User: The target is a DUF6879 domain-containing protein, or possibly one domain of it: MSQNDVPDFAALLRSAERSAAHLEMRDVYAVGDEAEDFARFRRTGVHPDLDPDSAGWSGWVPLVRETVTRGVQMRRARIVSEPVTDYIRFEHAGTAVNLAAGEQVRWLPRRMASDIALPGNDLWLIDERLVLFHWFTGDGDWAGHEFNEDPAVVKMVTAAFETVWERAVPHEHFAV

The starting design is a 79-residue minibinder: NLKKRAREILQKFLNIISYLIVLVSQMIRLFERIEESDEFKDEEEAEMFKLALKRLKATKKSFKEQIKKALEALEELAE

Backbone model:
């Protein structure tokens, strides 16, 4: 399960002082470590691990808790196609854990994003100062990333994210 | 088709119970942070709180075991 050129997310989030925003725009990502849980979800319709303290969440939940406890606002916006894929149903079912850890999560159907000038790749926006763009192969495997601090790029990404966020539906009100 | 309806109801029930795992986990964490703050009015309150936390942890363990067993049953019904 090698992921080429994966950044140190712990360091990235620890550098945040005010905000960390994540824009996700794919309907499918390679499952990697999640493959067994996803397969079981597909068979049963039930997410097999919603325990925030489990081994499966140990790479993420503690980091989110630490970040939010420092006063950093963590927001996740997911743009999805309709009908949603099985992968998105699985991620939606697991989002209760993201919320419990302290993330805010909103969903935007792609059909409602036609007039938004979106960046070409998924991204993290830190403190309206630093952008981490990241991209995937066509099959959804992580394929690379790029940091960008150019004020013009940061401004464009910030505007796009905030437009998506304003329009997107909070997780609790988004049915899949 | 009764078997299909039974699977659908069980699936919905298990999704609800699975969400309870999240809620009880949040409560446990809140109680742990309160315990760390040590802001109790007296020792009696602190001991009652400690007992409640122990019971919440036992409840979570029970929920996790029941989910595991019920998921196995749900998979058998799909056969």
């Amino acid at each position: 399960m090698s992921q080429n050129d994966v950044p140190d997310f712990a360091a990235l989030l620890r550098s945040a002082e005010r905000s960390a925003a994540h824009l996700e725009m794919r309907d499918v990502y390679a499952v990697g470590d999640e493959a067994e849980d996803f397969a079981r979800f597909r068979r049963t319709g039930v997410h097999p691990d919603l325990d925030p303290d489990s081994a499966g969440w140990s790479g993420w939940v503690p980091l989110v808790r630490e970040t939010v406890t420092r006063g950093v606002q963590m927001r996740r916006a997911r743009i999805v196609s309709e009908p949603v894929t099985d992968y998105i149903r699985f991620e939606h079912a697991g989002t209760a854990v993201n919320l419990a850890a302290g993330e805010q999560v909103r969903w935007l159907p792609r059909r409602m994003a036609s007039d938004i000038a979106l960046p070409g790749n998924d991204l993290w926006l830190i403190d309206e100062r630093l952008v981490l763009f990241h991209w995937f192969t066509g099959d959804g495997d992580w394929a690379g990333h790029e940091f960008n601090e150019d004020p013009a790029v940061v401004k464009m990404v910030t505007a796009a994210f905030e437009t998506v966020w304003e329009r997107a539906v909070p997780h609790e009100h988004f049915a899949v | 088709n009764l078997k299909k309806r039974a699977r659908e109801i069980l699936q919905k029930f298990l999704n609800i119970i699975s969400y309870l795992i999240v809620l009880v986990s949040q409560m446990i964490r809140l109680f742990e942070r309160i315990e760390e703050s040590d802001e109790f009015k007296d020792e009696e309150e602190a001991e009652m709180f400690k007992l409640a936390l122990k019971r919440l942890k036992a409840t979570k363990k029970s929920f996790k075991e029941q989910i595991k067993k019920a998921l196995e049953a749900l998979e058998e019904l799909a056969e």

Where do they meet?

Reply: The site runs from the target's helical R40, R43 and T44 into a loop spanning G45 to D53, and includes R65, T69, A96, V97 and A100 on helices. The binder's first helix lies along the loop and reaches A96 and A100. Its second helix faces the acidic D51 and D53 at one end, and the basic R40 and R43 at the other. All structures and outcomes here are model predictions, with no experimental test behind them.

User: What happens with R29→G and L74→Y in the binder?

Reply: The mutant shows a predicted loss against the starting design. On the first helix, glycine removes R29's contact with the target's like-charged R65. On the second, tyrosine keeps L74's contact with the target's T44 and adds a hydrogen bond to its backbone. Glycine can weaken a helix and tyrosine needs more room, but neither change can be blamed separately.

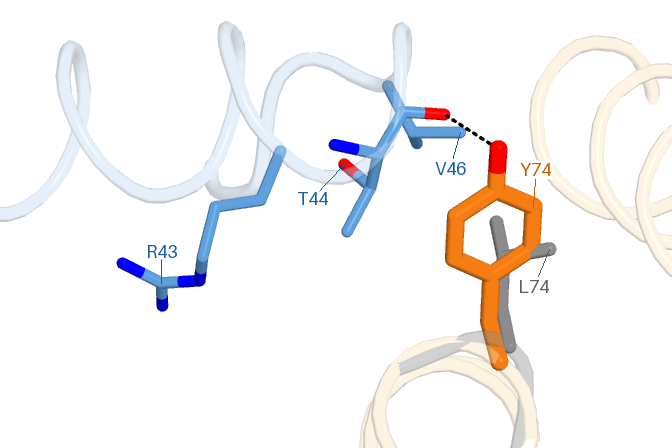
L74→Y near the target's R43, T44 and V46, with the old side chain gray, the new one orange and target residues blue. The close-ups each come from a single predicted structure, whose polar contacts are dashed; the text follows the consensus of the predictions, so the two can differ.

User: How about I21→F?

Reply: That gives a predicted loss. I21, on the first helix, rests against the target's D51, and phenylalanine reaches L50 as well. However, the binder's Q11 loses its packing against T44, N15 its hydrogen bond to G45, and V22 its contact with L50. The ring may be bulky enough to shift the helix along the loop.

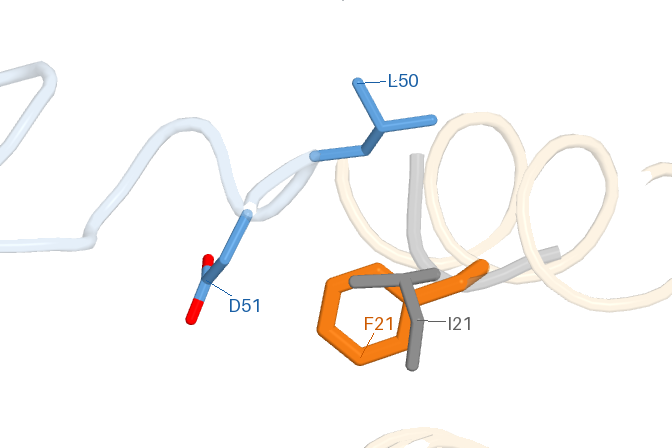
I21→F beside the target's L50 and D51.

User: And K60→R with E75→Q?

Reply: The predicted loss is large, and the binder can no longer be placed reliably. Both positions are on the second helix, where K60 forms salt bridges with the target's D51 and D53, and E75 with R40 and R43. Arginine keeps the positive charge in a different shape, while glutamine removes the negative one. Disturbing both ends together may be too much, though each one's share is unknown.

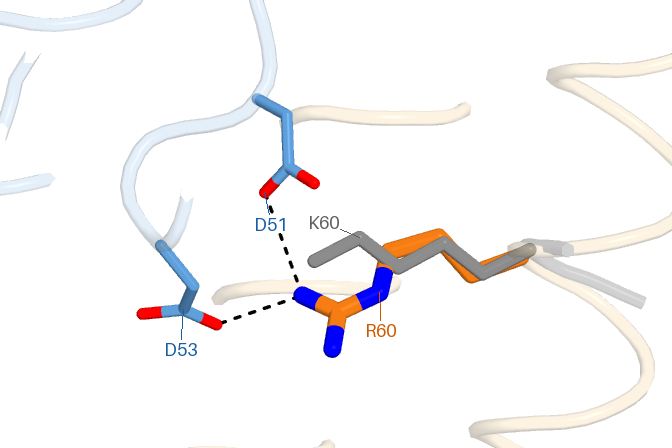
K60→R with the target's D51 and D53.

User: What does Q26→G do?

Reply: The prediction is essentially unchanged. Q26, on the first helix, lies against the target's A100, and glycine gives up that contact, which suggests it contributes little. The starting design remains the running best.

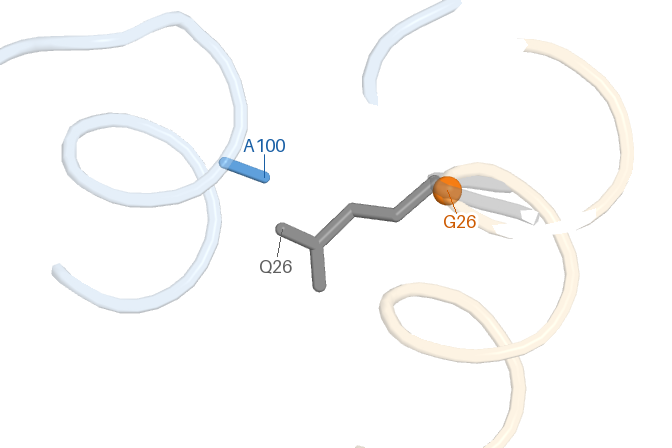
Q26→G near the target's A100.

User: What about L71→N together with E75→Q?

Reply: This mutant comes out as a predicted loss. The binder's L71 nestles among the target's R40, T44, V46 and P48, with E75 a turn away pairing with R40 and R43. Neither replacement holds a lasting contact. The binder's Q11 picks up V46, but N15's hydrogen bond and K64's packing against D51 disappear. Neutral amides probably substitute poorly for a hydrophobic side chain and a charge.

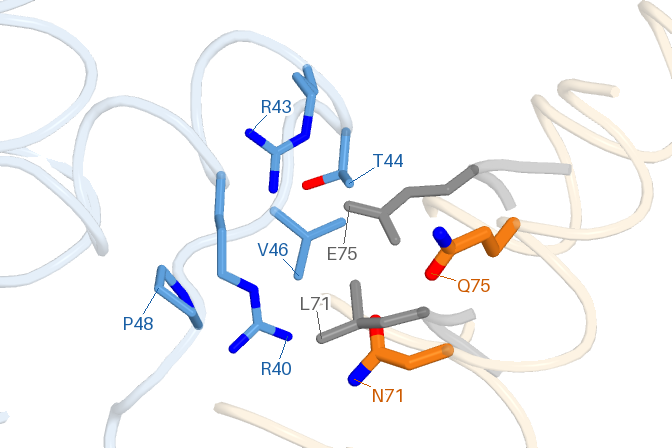
L71→N and E75→Q facing the target's R40, R43, T44, V46 and P48.

User: Suppose R29→I is combined with K64→Y?

Reply: A large predicted loss follows, with no dependable binding arrangement. The binder's R29 originally meets R65, while K64, on the second helix, lies against the target's D51 and forms a salt bridge with it. Tyrosine cannot supply that charge, which is a plausible cause, but the isoleucine could also contribute.

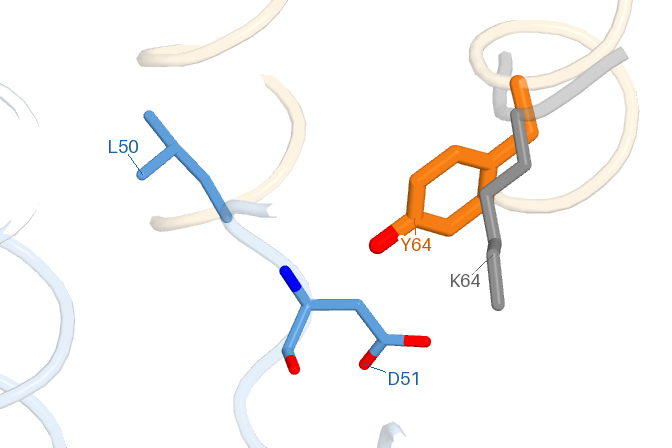
K64→Y, overlaid on the earlier design's pose, with the target's L50 and D51.

User: And R29→T with K60→Y?

Reply: Here too the predicted loss is large, and the binder's position is uncertain. Threonine replaces the arginine next to the target's R65, and an uncharged ring replaces the lysine bridging D51 and D53. That acidic patch appears to need its positive partners, although R29 changes in both of these tyrosine mutants and clouds the inference.

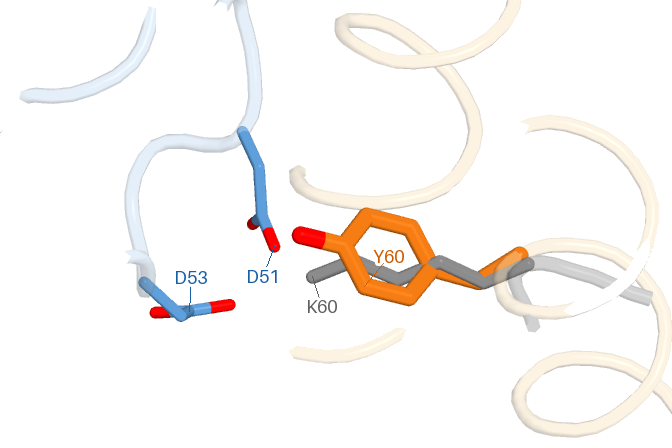
K60→Y, overlaid on the earlier design's pose, with the target's D51 and D53.

User: How does E75→R fare alone?

Reply: It brings a predicted loss. The glutamate's salt bridges to the target's R40 and R43 vanish along with its T44 contact, and arginine finds no stable partner. The binder's L71 also leaves R40, Q11 stops packing against T44, and N15 loses its bond to G45. Since both mutants carrying Q75 also show losses, the negative charge itself probably matters.

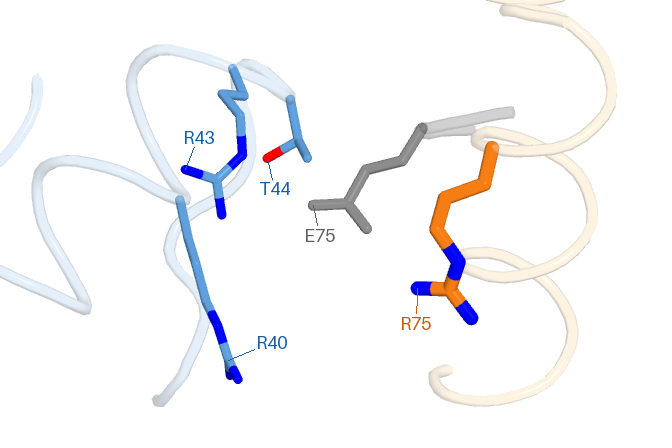
E75→R opposite the target's R40, R43 and T44.

User: What comes of N15→R and Q26→S?

Reply: Together they give a predicted gain, and this mutant becomes the running best. On the first helix, R15 keeps the asparagine's hydrogen bond to the target's G45 backbone but drops its V46 contact. S26 only grazes A100, and the binder's Q11 shifts its packing from T44 to V46. Arginine's reach may suit the loop, but the contacts do not clearly explain the gain or say which change earns it.

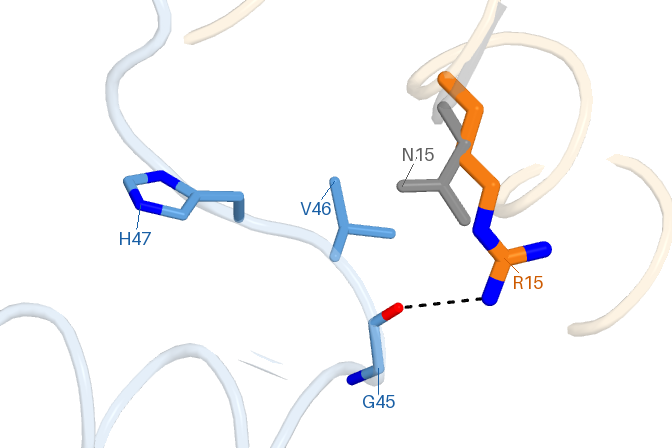
N15→R alongside the target's G45, V46 and H47.

User: With those carried forward, what does A78→V do?

Reply: It makes no appreciable predicted difference and is not kept. A78 sits in the binder's tail, past the second helix, without a regular target contact. Valine just brushes the target's R43, apparently too lightly to matter.

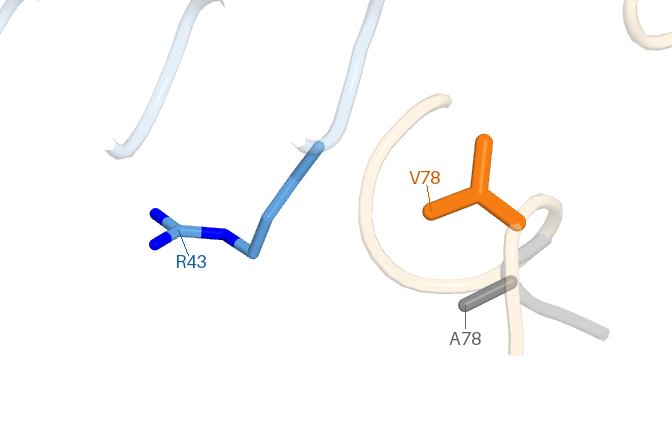
A78→V near the target's R43.

User: What about V22→T?

Reply: The result is a predicted loss. V22, midway along the first helix, fits against the target's L50 and A96. Threonine is similar in shape and keeps A96, but exchanges the nonpolar contact with L50 for a hydrogen bond to its backbone. The hydrophobic contact seems to be worth more here than the new bond.

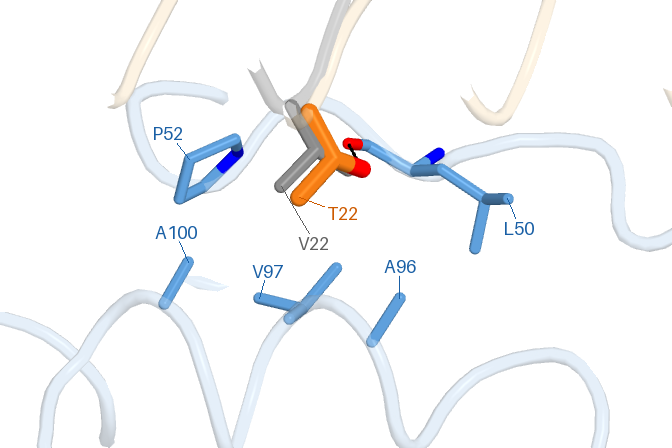
V22→T among the target's L50, P52, A96, V97 and A100.

User: And L14→I?

Reply: This change yields a predicted gain and joins R15 and S26 in the running best. Both side chains touch the target's V46 from the first helix. With isoleucine, the binder's R15 also meets V46, while L71 lets go of it. Branching closer to the backbone may seat this helix better around the valine, though the contact differences are subtle.

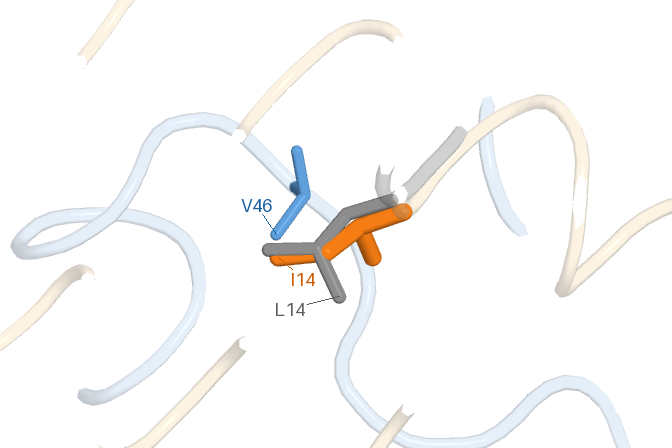
L14→I against the target's V46.

User: What happens with I9→A and K68→S?

Reply: The mutant is predicted to be level with the running best, so neither change is retained. Position 9 on the first helix and position 68 on the second make no persistent target contact before or after, consistent with their tolerating smaller side chains.

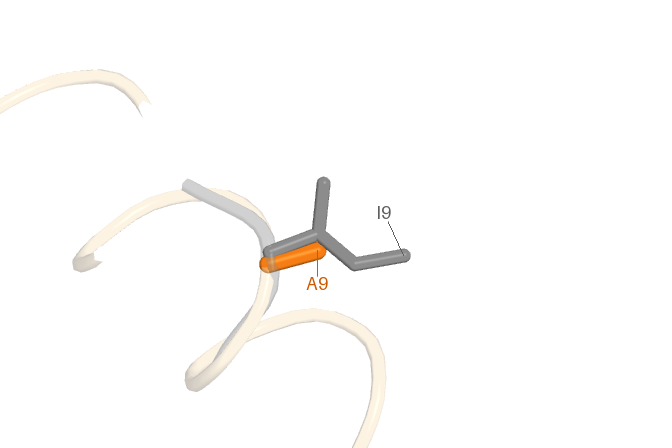
I9→A, with no target residue close enough to be drawn.

User: How about V22→D?

Reply: That produces a large predicted loss. Aspartate gives up valine's contacts with the target's L50 and A96 and only skims A100. A charge is probably costly against this nonpolar patch, especially near the acidic part of the loop. With the threonine result, it suggests that more polarity here does more harm.

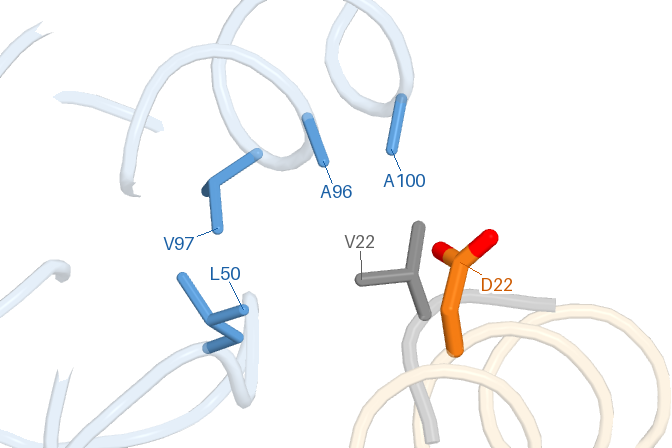
V22→D near the target's L50, A96, V97 and A100.

User: What about A6→R with R33→L?

Reply: Neither a gain nor a loss is predicted, and the running best stays. Both lie on the first helix. Position 6 remains clear of the target, and leucine drops R33's faint contact with the target's T69. The binder's R7 gains a hydrogen bond to the T44 backbone, without evident benefit.

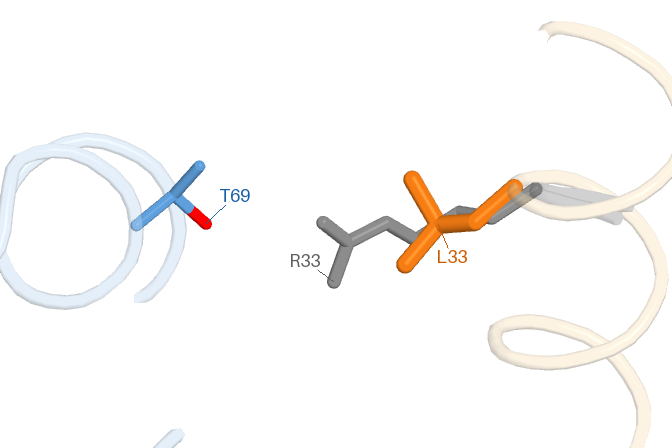
R33→L near the target's T69.

User: And I21→V?

Reply: The prediction holds steady, and isoleucine stays. Valine preserves the contact with the target's D51, so this position seems to accept a slightly smaller side chain more readily than phenylalanine's bulk.

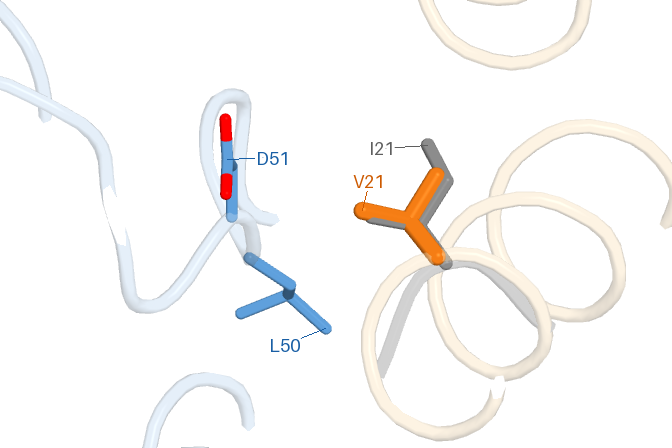
I21→V beside the target's L50 and D51.

User: Which design is best overall?

Reply: The one carrying L14→I, N15→R and Q26→S, which shows a large predicted gain over the start and a confidently modelled interface.

Its sequence is: NLKKRAREILQKFIRIISYLIVLVSSMIRLFERIEESDEFKDEEEAEMFKLALKRLKATKKSFKEQIKKALEALEELAE

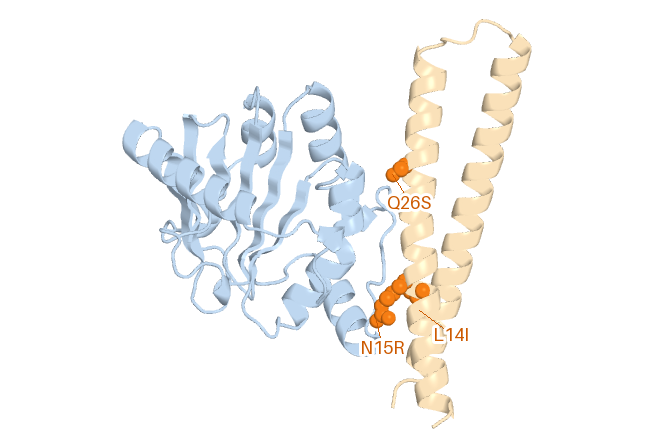
The final complex, with the target pale blue, the binder pale orange and the side chains that differ from the start as orange spheres.

User: What does this target want from a binder?

Reply: The predictions favor a first helix fitted closely to the target's loop. The binder's I14 meets V46, Q11 and R15 hydrogen-bond to the T44 and G45 backbone, and a small hydrophobic residue at 22 covers L50 and A96. Position 21 suits isoleucine or valine, while 26 can be small.

On the second helix, they favor glutamate at 75 for the target's R40 and R43. Lysines at 60 and 64 for D51 and D53, and leucines at 71 and 74, also look worth keeping, though that evidence comes only from paired changes. They argue against polar or charged residues at 22, a bulky ring at 21 and a positive charge at 75, and an extra hydrogen bond does not by itself bring a predicted gain.